The binder covers a surface of HupF, a hydrogenase assembly protein from Ktedonobacterales, where strands and neighboring loops present a hydrophobic patch, with a histidine beside it and acidic residues at its edges.

Target sequence: MSKQQCHRNDEHCITCSDEAWPGRILTIDSEAGLAIVQAEQADEEAEVDITLLDQIEPGTQVLVHGGVAISTLEDVLE

Starting binder sequence: SEIEEIIREMKRILKRFILEKLKEAESPEEFRRLRAMTIKILDKFKRIRDDLKENGPGVYREEWDELKEIMR

Backbone model:
């Protein structure tokens, strides 16, 4: 079963929504400052700008808003 | 290092601005417009960051000040 990439009805796509959503990093392109992030709340993934985060790895949980990873969830819990 | 500390502080400022700015959206259209602005800001930041890493802290202050004006 392939994962949803926001190519269906966007009204139900969490990764395209105007709310922040938690995700987990799958792959990282550090030169481009981009990552593929799996949404924690749905079977969806999106390309997300990670320029603002420091020293992240695949598996890191992040908070995404507006297509940008704003923080890791470790940072938010403090 | 001094350069890494400068970049880290810039990132902190940008995170706060982006989080606060996107929360201002009152419609899907406004959100998309603000998101596009955010991406442009990050593109400018990437250039400033790379220039700092390659050339040191020479004239980054002027480019950073221009970016802060965009963020108003």
């Amino acid at each position: 079963m392939s994962k949803q990439q926001c190519h269906r009805n966007d009204e139900h796509c969490i990764t395209c929504s105007d709310e922040a959503w938690p995700g987990r990093i799958l792959t990282i392109d550090s030169e481009a400052g981009l990552a593929i992030v799996q949404a924690e709340q749905a079977d969806e993934e999106a390309e997300v700008d990670i320029t603002l985060l420091d020293q992240i790895e695949p598996g890191t949980q992040v908070l995404v808003h507006g297509g940008v990873a704003i923080s890791t969830l470790e940072d938010v819990l403090e | 290092s001094e350069i890494e500390e400068i970049i880290r502080e810039m990132k902190r400022i940008l995170k706060r601005f982006i989080l606060e700015k996107l929360k201002e959206a009152e419609s899907p259209e406004e959100f998309r417009r603000l998101r596009a602005m955010t991406i442009k800001i990050l593109d400018k930041f990437k250039r400033i960051r790379d220039d700092l890493k390659e050339n040191g802290p020479g004239v980054y202050r002027e480019e950073w000040d221009e970016l802060k004006e965009i963020m108003r």

The 72-residue minibinder meets this surface with two helices. From the first, Lys11, Leu14 and Lys15 gather around target Leu52, while Leu22 rests on target His65. From the second, Phe31 and Arg35 lie against target Gly66, Leu42 reaches target Val68, and Phe45 and Lys46 cover target Thr51. All structures and binding changes here are computational predictions, unconfirmed by measurement.

## Mutant 1: position 35

Changing arginine 35 to asparagine, in the second helix, is computed to be strongly unfavorable. The arginine lies against target Gly66, whereas the mutant cannot be placed reliably on the target. Asparagine may lack the reach or charge this site needs. The starting design remains the current lead.

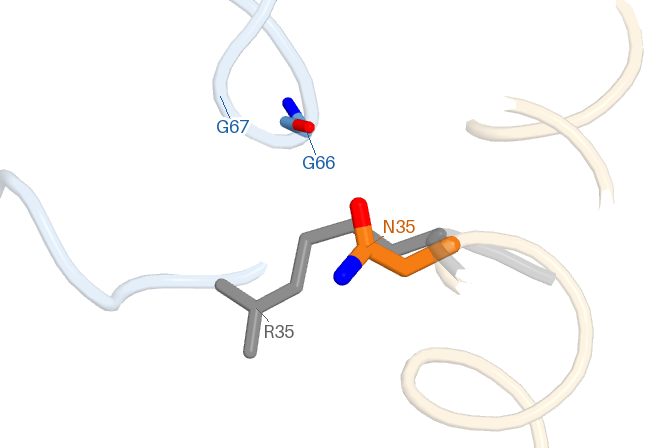
Arginine 35 to asparagine, overlaid on the earlier pose near target Gly66 and Gly67, with the old side chain gray, the new one orange and target residues blue. These views use one predicted model apiece and draw its polar contacts as dashes; the text counts only contacts that most of the models share.

## Mutant 2: positions 22 and 35

Leucine 22 to lysine with arginine 35 to leucine is far inferior by the score. The original residues touch target His65 and Gly66, respectively, and no dependable complex emerges after the swap. Adding charge at a hydrophobic contact or removing it near an acidic loop could each be responsible.

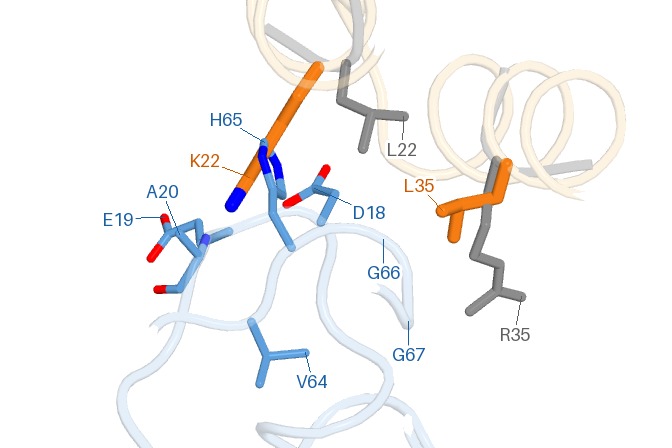
Leucine 22 to lysine and arginine 35 to leucine, overlaid on the earlier pose near target Asp18, His65 and Gly66.

## Mutant 3: position 15

Lysine 15 to arginine, in the first helix, is computed to be about neutral. Lysine lies across target Leu52 and Ile70; arginine stays against Ile70 and hydrogen-bonds to the backbone of both. The new bonds may simply offset the lost packing on Leu52, and the mutation is not kept.

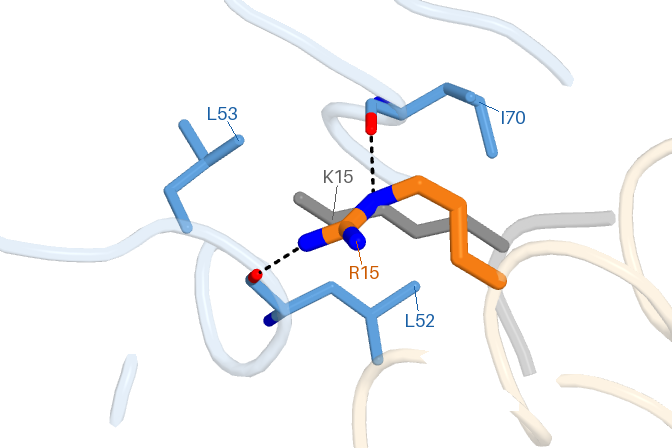
Lysine 15 to arginine beside target Leu52, Leu53 and Ile70.

## Mutant 4: positions 15, 39 and 49

Lysine 15 to asparagine, isoleucine 39 to threonine and arginine 49 to glutamine together leave the score essentially level. Asn15 trades packing for a hydrogen bond to the backbone of target Ile70. On the second helix, position 39 loses a marginal contact with target Val68, and position 49 still only grazes target Thr51. The current lead stands.

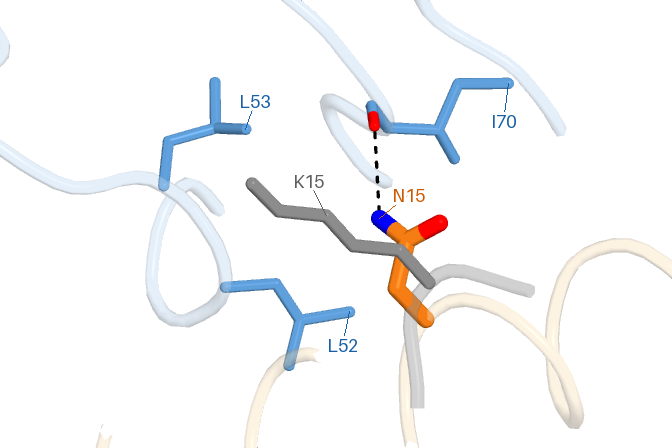
Lysine 15 to asparagine beside target Leu52, Leu53 and Ile70.

## Mutant 5: positions 35 and 39

With arginine 35 to lysine and isoleucine 39 to arginine, the design is expected to be a stronger binder. Lys35 keeps the contact with target Gly66, while Arg39 gives up a faint touch on target Val68 and finds no steady partner. These contacts do not explain the gain, though extra positive charge may suit an acidic target. Both mutations enter the current lead.

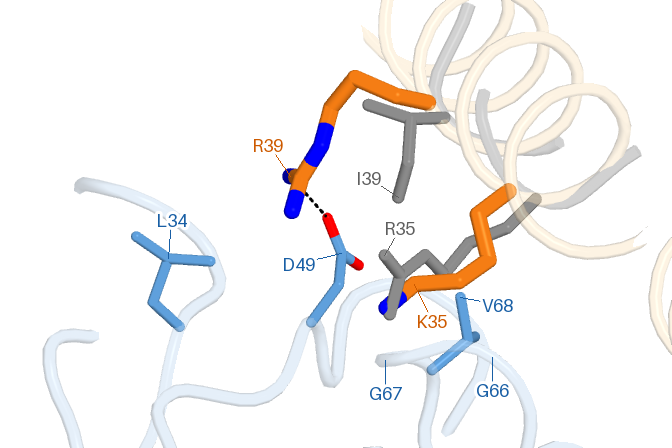
Arginine 35 to lysine and isoleucine 39 to arginine near target Asp49, Gly66 and Val68.

## Mutant 6: position 42

Leucine 42 to alanine, in the second helix, is far superior by the score. Leucine touches target Asp49, Leu52 and Val68, while alanine reaches only Val68. Binder Leu14 and Phe45 also lose their packing on target Leu52 and Thr51.

In exchange, binder Phe31 meets target Glu19, and binder Lys35 hydrogen-bonds to the backbone of target Cys16. The smaller side chain probably lets the helix settle toward that acidic loop, so a residue with many contacts can still be an obstacle. This mutant becomes the current lead.

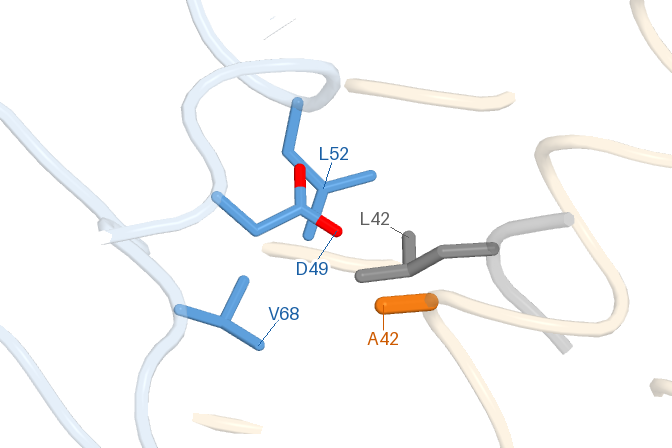
Leucine 42 to alanine facing target Asp49, Leu52 and Val68.

## Mutant 7: position 38

Mutating threonine 38 to isoleucine is expected to give a much weaker binder. This second-helix threonine sits against target His65 and Val68 and hydrogen-bonds to the histidine. Isoleucine extends the packing to target Ile70 but has no hydroxyl for that bond. Nearby contacts shift too: binder Arg32 gains a salt bridge to target Asp18, while binder Phe31 leaves target Glu19. The additions apparently cannot replace what threonine provides.

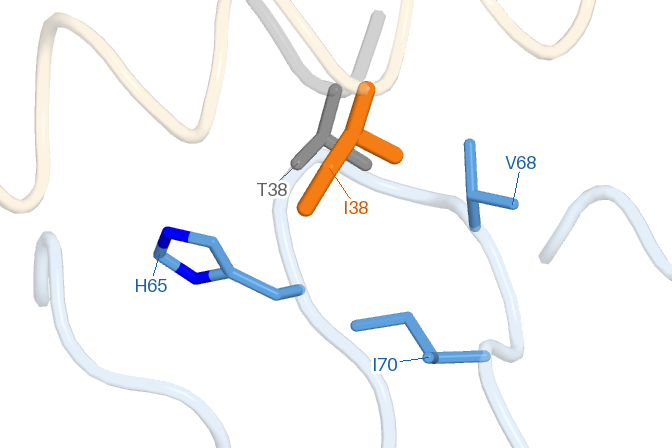
Threonine 38 to isoleucine against target His65, Val68 and Ile70.

## Mutant 8: position 15

Lysine 15 to tryptophan is computed to be highly unfavorable. In the current lead, the lysine lies over target Leu52 and Ile70 and donates a hydrogen bond to the Leu52 backbone. The mutant has no trustworthy bound arrangement, perhaps because a rigid indole cannot fit where slimmer polar side chains do.

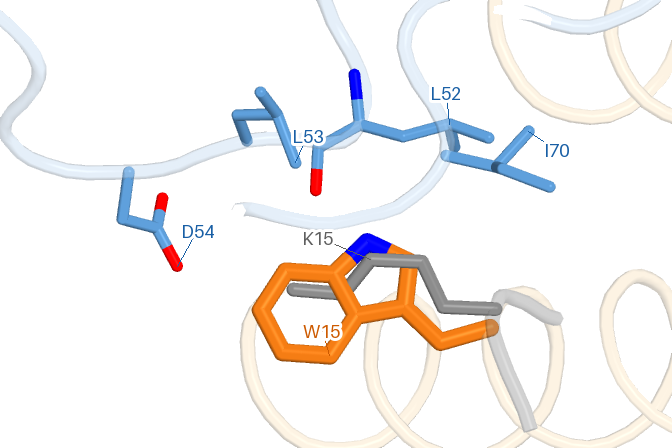
Lysine 15 to tryptophan, overlaid on the earlier pose near target Leu52, Asp54 and Ile70.

## Mutant 9: positions 38 and 72

Pairing threonine 38 to isoleucine with arginine 72 to glutamine is far inferior by the score. The hydrogen bond to target His65 again disappears, and position 72, at the binder's tail, has no lasting target contact in either form. The loss resembles that from Ile38 alone.

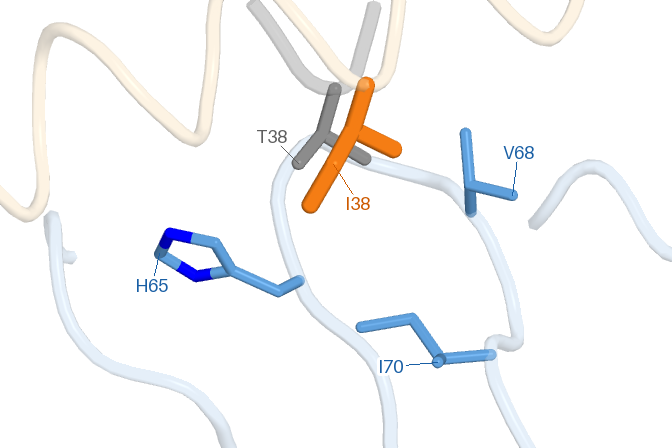
Threonine 38 to isoleucine beside target His65, Val68 and Ile70.

## Mutant 10: positions 23, 38 and 50

Lysine 23 to arginine, threonine 38 to isoleucine and aspartate 50 to arginine are together computed to be very unfavorable. Binder positions 23 and 50 hold no steady target contact before or after, and Ile38 lacks the bond to target His65. Positive charge added outside the interface does not appear to compensate.

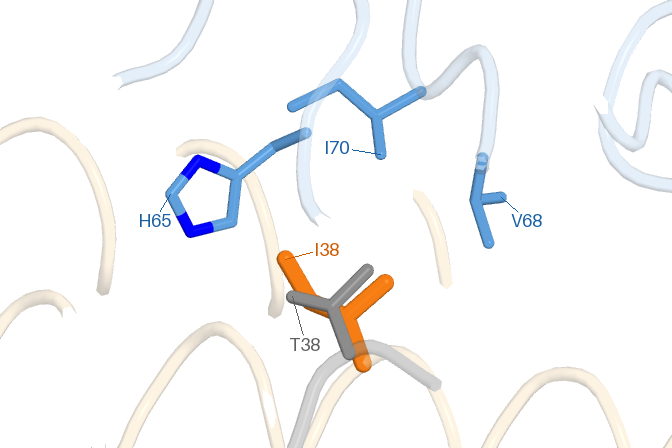
Threonine 38 to isoleucine, with target His65, Val68 and Ile70 drawn.

## Mutant 11: positions 15, 38 and 49

Combining lysine 15 to arginine, threonine 38 to isoleucine and arginine 49 to alanine is expected to yield a weaker binder. Arg15 keeps lysine's contacts and adds a salt bridge to target Asp54, Ala49 no longer brushes target Thr51, and Ile38 forfeits the bond to target His65. The penalty is milder than with Ile38 alone, possibly through the salt bridge, although the accompanying mutations cannot be separated.

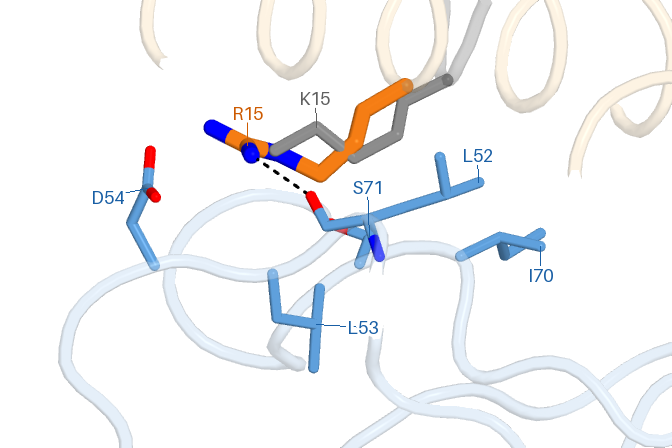
Lysine 15 to arginine near target Leu52, Asp54 and Ile70.

## Mutant 12: positions 19 and 49

Leucine 19 to glutamine with arginine 49 to tyrosine is greatly inferior by the score. Leu19, on the first helix, covers target Ile70 and Ser71, while Arg49 only skims target Thr51. The mutant's placement is too uncertain to read contacts from. Losing hydrophobic cover is a plausible cause, but the bulky tyrosine may contribute.

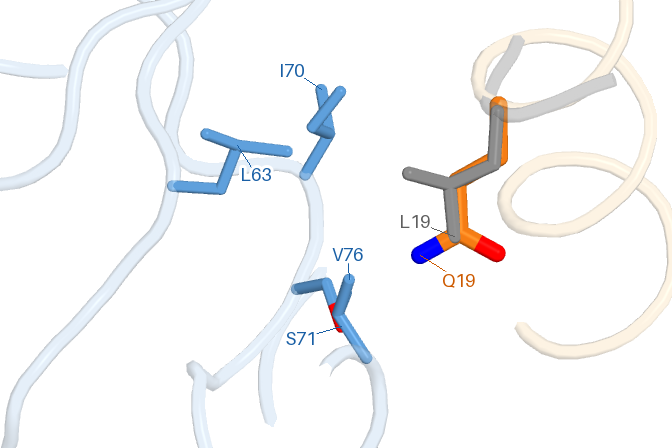
Leucine 19 to glutamine, overlaid on the earlier pose near target Leu63, Ile70 and Ser71.

## Mutant 13: position 38

Threonine 38 to valine is computed to be unfavorable. Valine has nearly the same shape and preserves the packing on target His65 and Val68, but cannot hydrogen-bond to the histidine. Binder Lys15 and Lys35 also lose their bonds to the target backbone. This suggests that the hydroxyl itself matters, and that isoleucine's extra bulk adds a further cost.

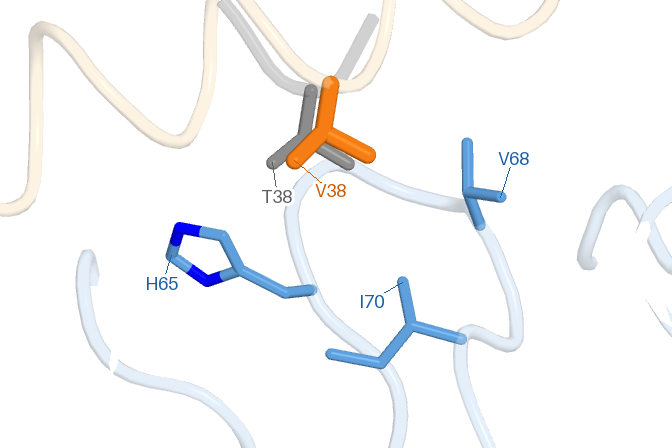
Threonine 38 to valine against target His65, Val68 and Ile70.

## Mutant 14: positions 14, 22 and 35

A design carrying leucine 14 to glutamine, leucine 22 to alanine and lysine 35 to alanine is expected to be a far weaker binder. Gln14 makes fuller contact with target Leu52, but Ala22 no longer reaches target His65. Ala35 touches that histidine while surrendering lysine's salt bridge to target Asp18 and its bond to the Cys16 backbone. That fits a need for a long, basic residue at 35, without isolating it.

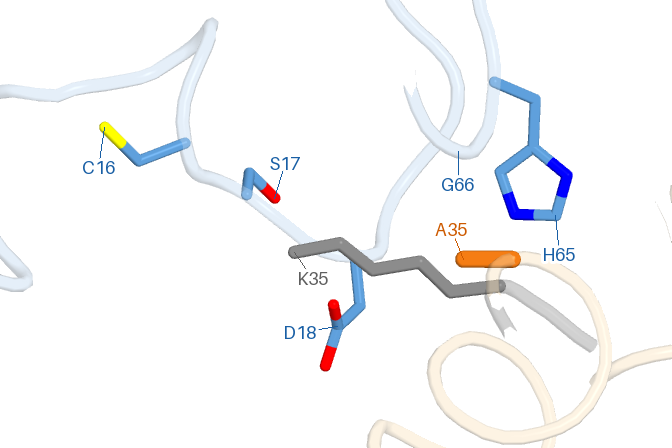
Lysine 35 to alanine near target Cys16, Asp18, His65 and Gly66.

## Mutant 15: positions 31, 42 and 49

Phenylalanine 31 to methionine, alanine 42 to leucine and arginine 49 to histidine are jointly inferior by the score. Met31 retains the contacts with target Asp18 and Glu19, and His49 loses a glancing one with target Thr51. Leu42 spreads beyond target Val68 onto Asp49, Thr51 and Leu52. Given mutant 6, restored bulk at 42 is the likeliest cause.

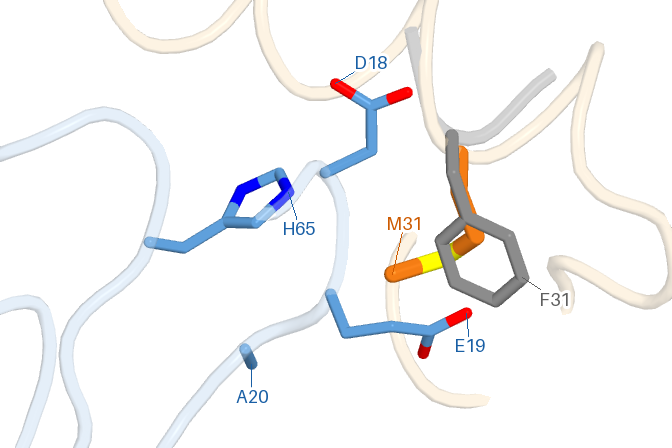
Phenylalanine 31 to methionine beside target Asp18, Glu19 and His65.

## Mutant 16: positions 14, 15 and 70

Leucine 14 to isoleucine, lysine 15 to arginine and the binder's isoleucine 70 to leucine are together computed to be favorable. Ile14 rests against target Leu52, which leucine hardly reaches, and Arg15 preserves lysine's packing and backbone hydrogen bond. Position 70, on the third helix, stays out of the interface. Better packing at 14 may explain the gain, though it is not tested alone. All three mutations are kept.

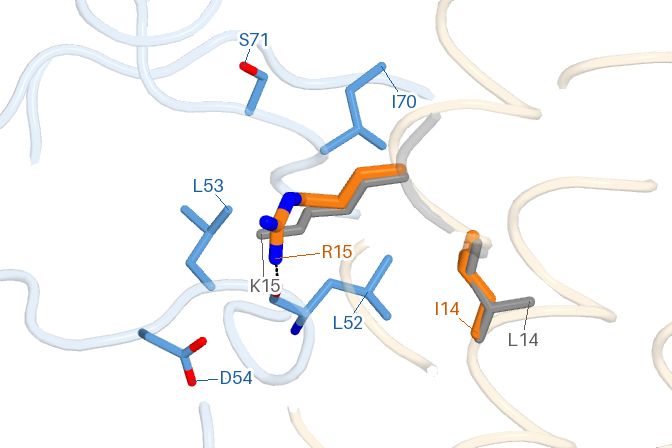
Leucine 14 to isoleucine and lysine 15 to arginine near target Leu52, Asp54 and Ile70.

## The resulting design

Mutant 16 is the best design overall and is expected to be a much stronger binder than the starting one. It carries Ile14, Arg15, Lys35, Arg39, Ala42 and Leu70.

Final binder sequence: SEIEEIIREMKRIIRRFILEKLKEAESPEEFRRLKAMTRKIADKFKRIRDDLKENGPGVYREEWDELKELMR

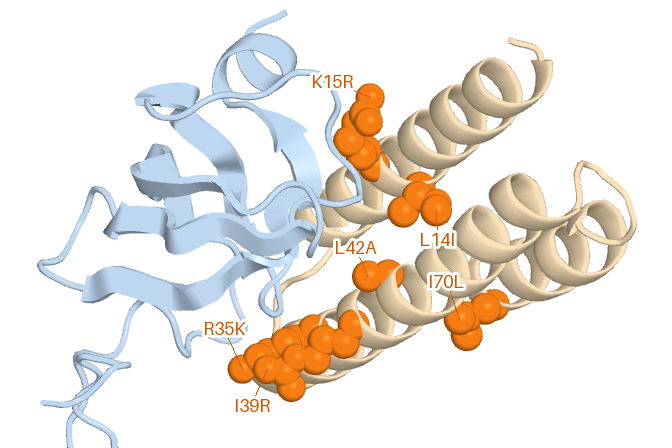
The whole final complex, with the target pale blue, the binder pale orange and side chains that differ from the start as orange spheres.

On the first helix, the predictions favor hydrophobic side chains at 14, 18, 19 and 22, covering target Leu52, Ile70 and His65, although none is tested singly. Position 15 suits lysine or arginine, which can both pack and bond to the target backbone.

On the second helix, they favor threonine at 38 for its hydrogen bond to target His65, a small residue at 42 over target Val68, and a long, basic residue at 35 reaching target Cys16 and Asp18. In the final model, binder Phe31 lies on the same acidic loop, Arg39 bonds to the backbone of target Gly66, and binder Lys11 and Lys46 pair with target Asp54 and Asp49.

The predictions disfavor tryptophan at 15, asparagine at 35, valine or isoleucine at 38 and leucine at 42. This surface appears to reward close fit and well-placed polar groups more than added hydrophobic bulk.